# Fitting a nanobody to a Mor transcription activator domain

A glutamate sits on a helix of the target, a bacterial Mor transcription activator domain-containing protein, one turn from a phenylalanine. The starting binder, a 125-residue nanobody, meets it with hydrogen bonds from two CDR2 serines. All structures and changes in binding described here are computed, not measured.

Target sequence: MSDVLVEFIREEIYQEGMRRGLDPKNALDTASVVEARIRQTFGGHEMYIHAMKKGARNQLIFADFSGNNHDQVCLKWGISRRTLQRIVADSYGAR

Starting nanobody: QVQLVESGGGSVQAGGSLRLSCAASGTTDGILIMGWFRQAPGKEREGVAALATSSGSTYYADSVKGRFTVSLDNAKNTVYLQMNSLKPEDTALYYCAALDVIWDGGGVVAVYAYWGQGTQVTVSA

Numbering runs sequentially along each chain rather than following an antibody scheme. Mutations are always in the binder, and each candidate is built on and compared with the incumbent, the best design so far.

## CDR2 and CDR3 across the site

Does A52L/T58S/G106P/Y112K affect how the nanobody binds? It seems to: predicted binding weakens sharply, and the starting design stays. In that design, A52 rests against target E12, Y112 against target Y48, and the G106 backbone hydrogen-bonds to target N26. Leucine may crowd the interface and proline may distort the loop, but the candidate has no reliable placement from which to judge.

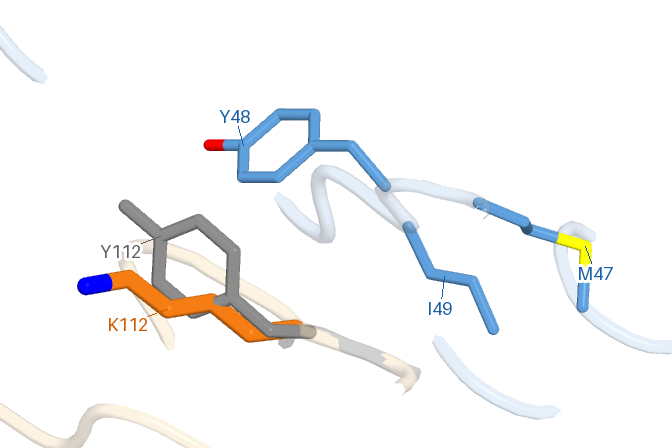
Y112K is overlaid on the earlier pose near target M47, Y48 and I49, with the old side chain gray, the new one orange and target residues blue. In every panel, a dashed line is a polar contact in that particular model; the description keeps to bonds found in a majority of the models.

Is I31S/S54F/Y112L/A113F positive, negative or null for affinity? Positive, the prediction says, and it becomes the incumbent. The nanobody repositions. S31 gains a hydrogen bond to target E16, while F54 trades one with target R19 for packing on target E12 and E16. L112 moves from target Y48 to K76 and W77. Position 113 gives up its backbone bond to target M47, and its new ring lies against target R37, I38, T41 and F42. Added nonpolar burial plausibly helps, though no mutation is isolated.

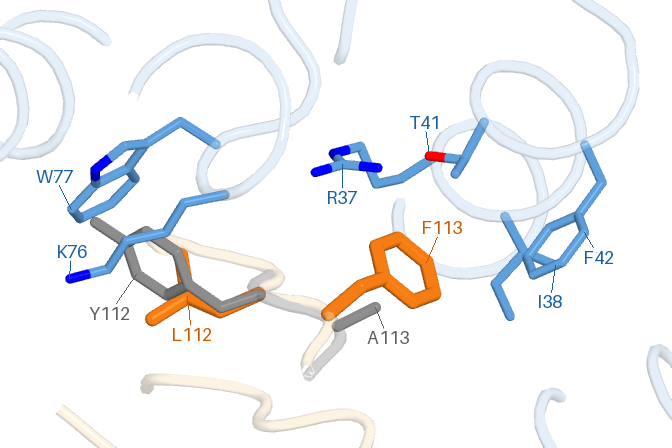
A113F and Y112L are shown with target R37, I38, T41, F42, K76 and W77.

Does G105S help, hurt or do neither? Neither, in the model, so it is dropped. The glycine has no lasting target contact and the serine only grazes target L22, probably too little to matter.

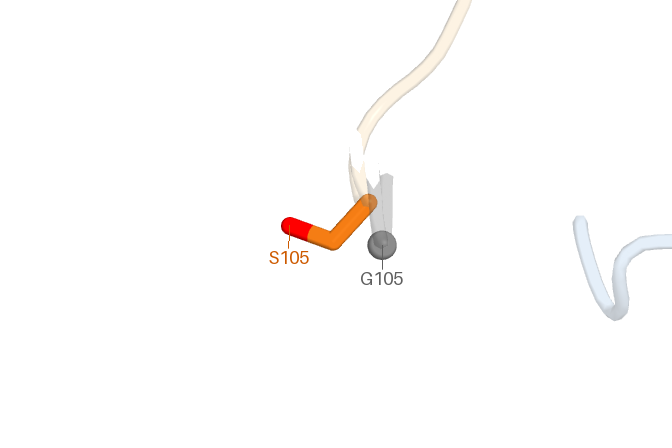
G105S is shown with no target residue near enough to draw.

Is binding increased, decreased or unchanged by I33Y/A110P/F113W/Y114W? Greatly decreased, by prediction, and the incumbent holds. There, I33 touches target I9, A110 touches target W77, F113 covers the patch around target I38, and Y114 skims target K76. Three larger rings and a proline may overfill or bend this surface, but no dependable complex emerges to confirm it.

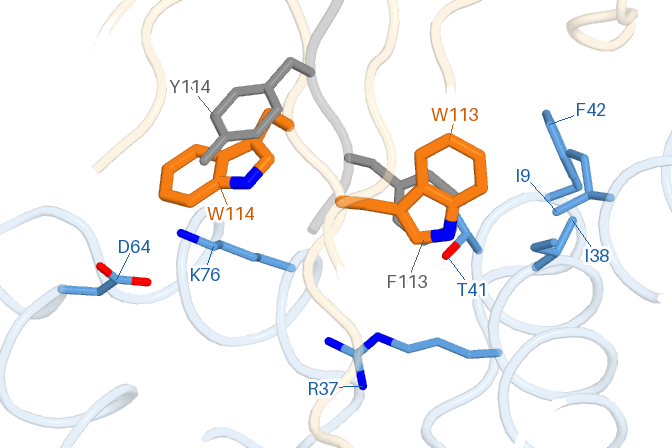
F113W and Y114W appear with target residues including I38, F42 and K76.

## The hydrophobic face and its edges

Would you regret ordering V101F? No: it is predicted to improve binding and becomes the incumbent. Valine reaches target I13 and V34, and phenylalanine keeps both while adding target I9. The ring likely fills this hydrophobic hollow more completely. Hydrogen bonds also appear between binder S31 and target R20, and between the binder's V108 backbone and target T30.

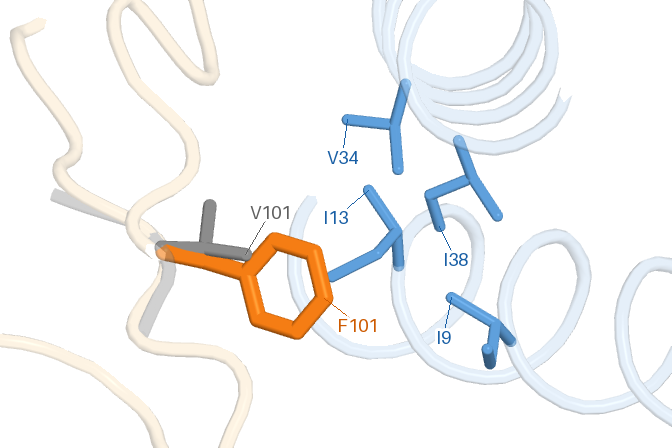
V101F is shown among target I9, I13, V34 and I38.

What does L32I do to binding strength? Predicted strength is essentially unaffected, and the incumbent stays. Since the nanobody repositioned, this CDR1 residue has had no steady hold on the target, and isoleucine finds none either.

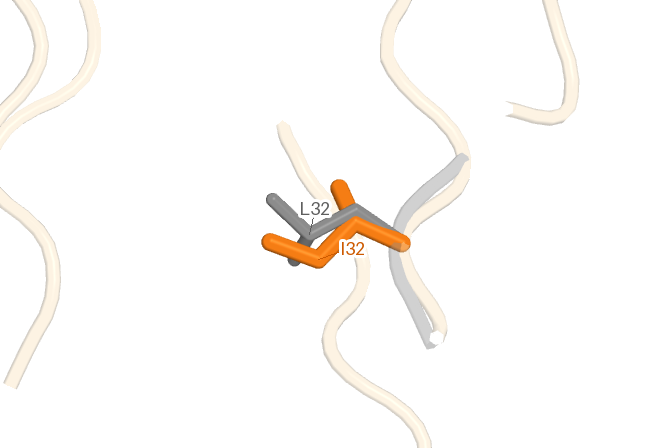
L32I is shown with no target residue within drawing range.

Does S55D/F101I/G105S/V109A affect binding? It appears to: modelled binding falls steeply, and the candidate is discarded. S55's hydrogen bond to target E12 gives way to a like-charge pairing, although D55 also forms a salt bridge with target R19. I101 loses target I9. In the altered pose, S105 hydrogen-bonds to target K54 and A109 makes only glancing contacts. Repulsion and poorer filling are both plausible costs.

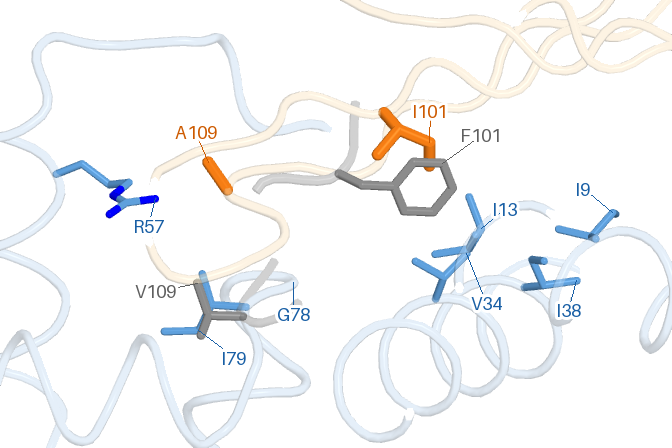
F101I and V109A appear with target residues including I9, I13, V34 and R57.

Is S57R/Y59L/G106Y/G107N positive, negative or null for affinity? Strongly negative, most likely, by the prediction, so none of it is kept. R57 replaces a hydrogen bond to target E12 with a salt bridge. L59 still lies on target V4, L5 and F8 but cannot hydrogen-bond to target S2. Y106 reaches target R20, G21 and L22, while N107 holds nothing. The pose moves and both recently gained hydrogen bonds vanish, so attractive new contacts may come at the expense of overall fit.

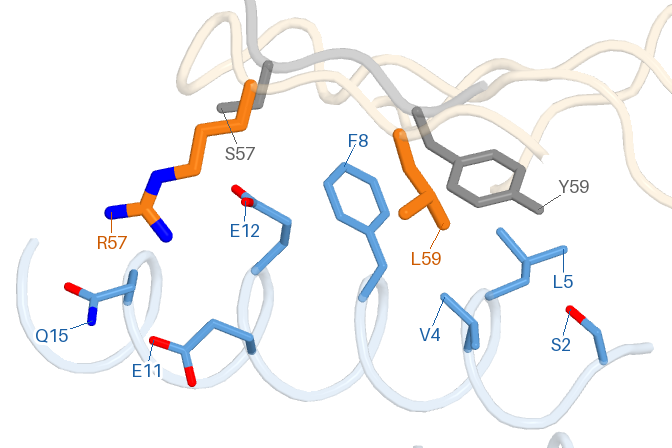
Y59L and S57R are shown with target residues including S2, V4, L5, F8 and E12.

Does F101M help, hurt or do neither? It hurts predicted binding badly, and F101 stays. Methionine keeps target I13 but loses I9 and V34, and the nanobody shifts. Being hydrophobic is apparently not enough here: a broad, rigid ring seems to span the hollow better than a flexible chain.

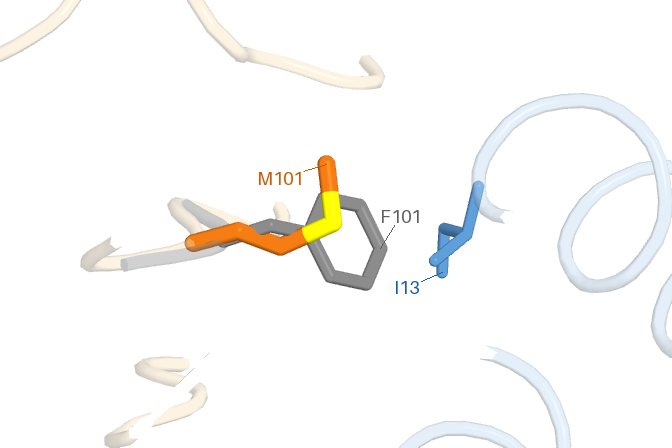
F101M is shown beside target I13.

## CDR2 and the target's E12

Is binding increased, decreased or unchanged by A50I/A52I/S55A/F101H? The computed decrease is large, and the incumbent remains. The isoleucines add bulk where alanines sit near target L5, F8 and E12. A55 lacks the hydroxyl that bonds to target E12, and H101 brings polarity to a position facing hydrophobic residues. Any could contribute, since the model cannot place this candidate convincingly.

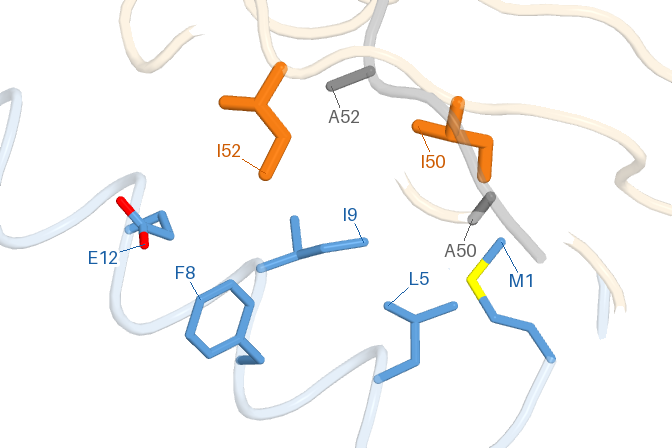
A52I and A50I appear with target M1, L5, F8, I9 and E12.

Would you regret ordering S57G/T58I/I102N/D104Y? Probably: predicted binding gets much worse, so it is set aside. G57 loses serine's hydrogen bond to target E12 and most of its contact with target F8. I58 merely brushes that ring, as threonine does. The previously unengaged positions 102 and 104 now graze target K76 and lean on target L60, respectively. Losing S57 is a reasonable suspect, though unproven.

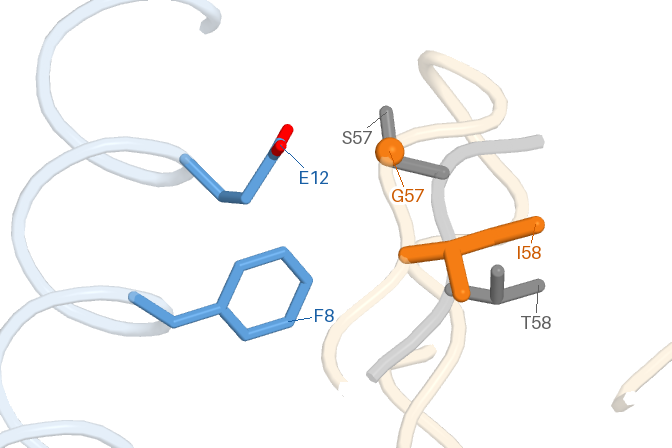
S57G and T58I are shown with target F8 and E12.

What does S55K do to binding strength? Predicted strength decreases, and serine stays. Lysine might look like a natural partner for target E12, yet it only skims target E12 and Q15, with no salt bridge, and the pose shifts. Its charge probably sits too far out to replace serine's short-range hydrogen bond.

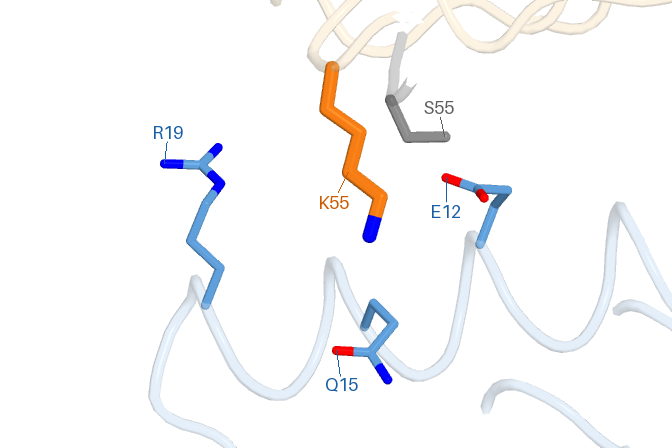
S55K is shown near target E12, Q15 and R19.

## CDR3 and its neighbors

Does L32I/L99I/D100L/A110D affect binding? It seems to: predicted binding improves, making this the incumbent. With a shift in pose, position 99 moves from target I9 to I38. I32, L100 and D110 have no steady target contacts, and L32I alone made little difference earlier. A change in loop shape is possible, but the contacts do not explain the gain.

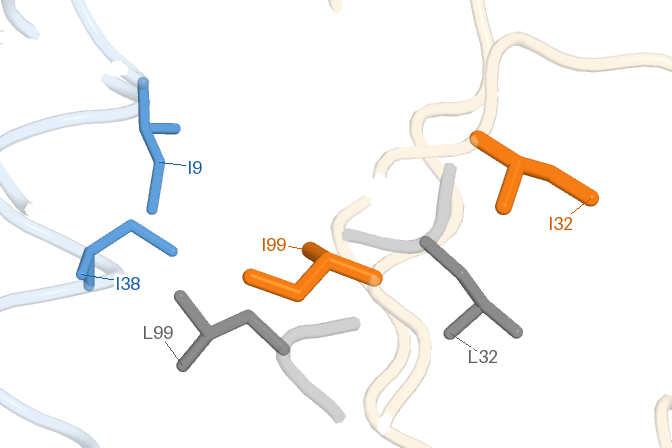
L99I and L32I appear with target I9 and I38.

Is I33V/S55D/G105N/G107F positive, negative or null for affinity? Heavily negative, as modelled, and the incumbent stands. The shorter V33 loses target I9, D55 again sets a negative charge beside target E12, and N105 finds no partner. F107 gains target N26, A51 and M52, and binder D110 forms a salt bridge with target K76. These peripheral gains apparently cannot offset the central losses.

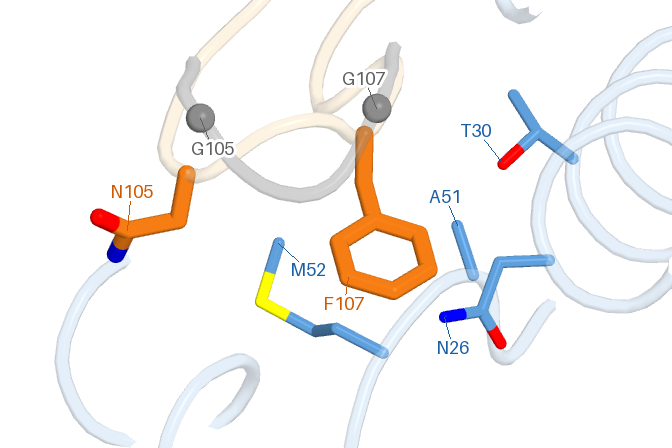
G107F and G105N are shown with target N26, T30, A51 and M52.

Does S55T/Y59F/I99L/G107T help, hurt or do neither? It hurts considerably in the prediction and is rejected. T55 still hydrogen-bonds to target E12, L99 still meets target I38, and T107 grazes target T30. F59 keeps its packing but loses the hydrogen bond to target S2, and the V108 backbone bond to target T30 also breaks as the pose moves. Those losses may matter, though they only partly explain such a drop.

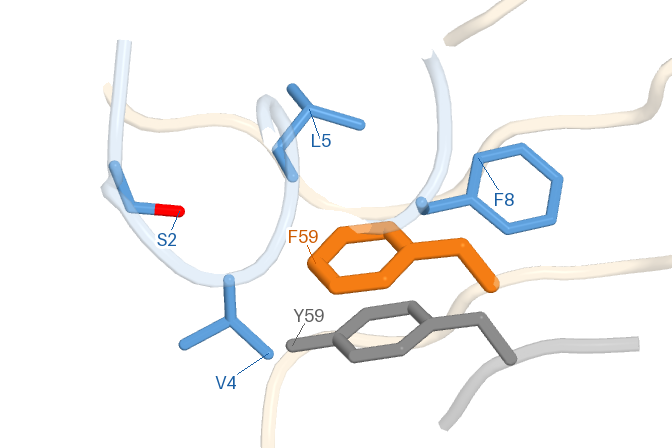
Y59F is shown with target S2, V4, L5 and F8.

Is binding increased, decreased or unchanged by D110F? About unchanged in the model, so D110 stays. Aspartate has no lasting target contact, and phenylalanine only brushes target R57 despite a shift in pose. This position seems to lie outside the core interface.

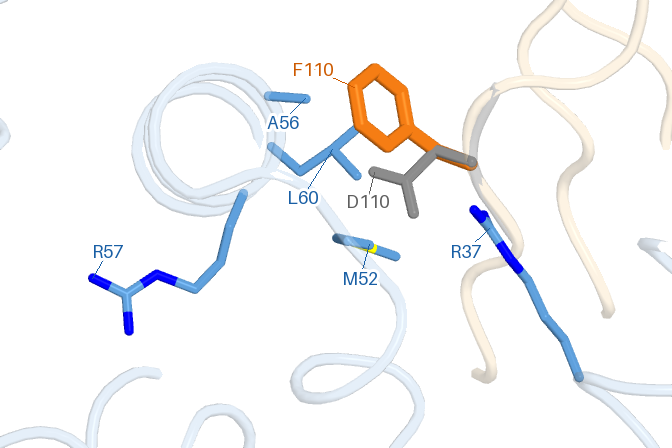
D110F appears with target R37, M52, A56, R57 and L60.

Would you regret ordering W103H? Probably: predicted binding is far weaker, and W103 stays. Tryptophan spreads across target I13, E16, G17, R20 and T30, whereas histidine retains only R20. The small target G17 likely leaves room for a wide, flat ring, which the smaller, more polar histidine cannot fill.

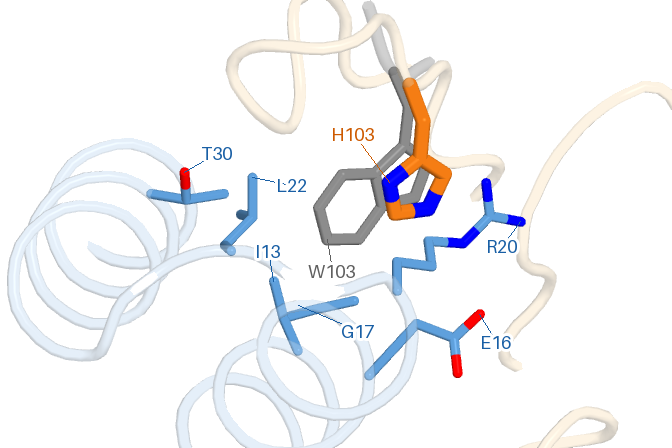
W103H is shown with target I13, E16, G17, R20, L22 and T30.

## What this target wants

The best design carries I31S/L32I/S54F/L99I/D100L/V101F/A110D/Y112L/A113F. It is predicted to bind far better than the start, with a confidently modelled interface.

Final nanobody: QVQLVESGGGSVQAGGSLRLSCAASGTTDGSIIMGWFRQAPGKEREGVAALATFSGSTYYADSVKGRFTVSLDNAKNTVYLQMNSLKPEDTALYYCAAILFIWDGGGVVDVLFYWGQGTQVTVSA

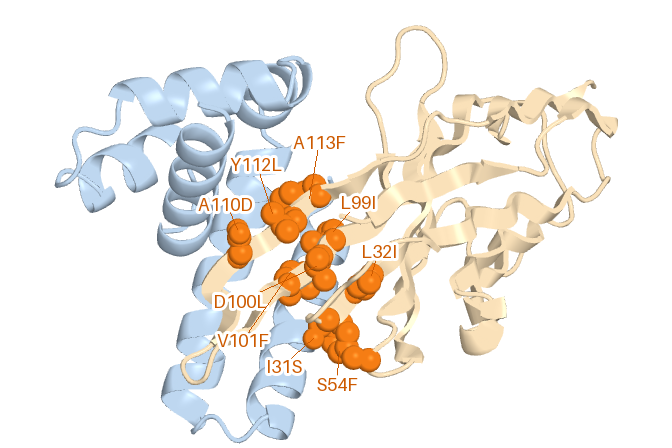
The final complex shows the target in pale blue and the binder in pale orange, with side chains that differ from the start as orange spheres.

The predictions favor large aromatic rings at two CDR3 positions: F101 across target I9, I13 and V34, and W103 over target G17 and its neighbors. Single mutations support both. Binder I33, I99 and F113 extend the nonpolar cover over target I9, I38 and F42, although their contributions are never isolated.

Around target E12, the predictions favor small hydroxyl donors, S55 and S57, with F54 packed alongside. Binder Y59 covers target V4, L5 and F8 while hydrogen-bonding to target S2. The V108 backbone bond to target T30 disappears in many poor candidates, so it may signal a well-seated loop.

The predictions argue against methionine at binder position 101, histidine at 103, lysine at 55 and, less directly, aspartate at 55. The single swaps at binder positions 32, 105 and 110 change little, and no new peripheral contact or salt bridge rescues a candidate that gives up central contacts.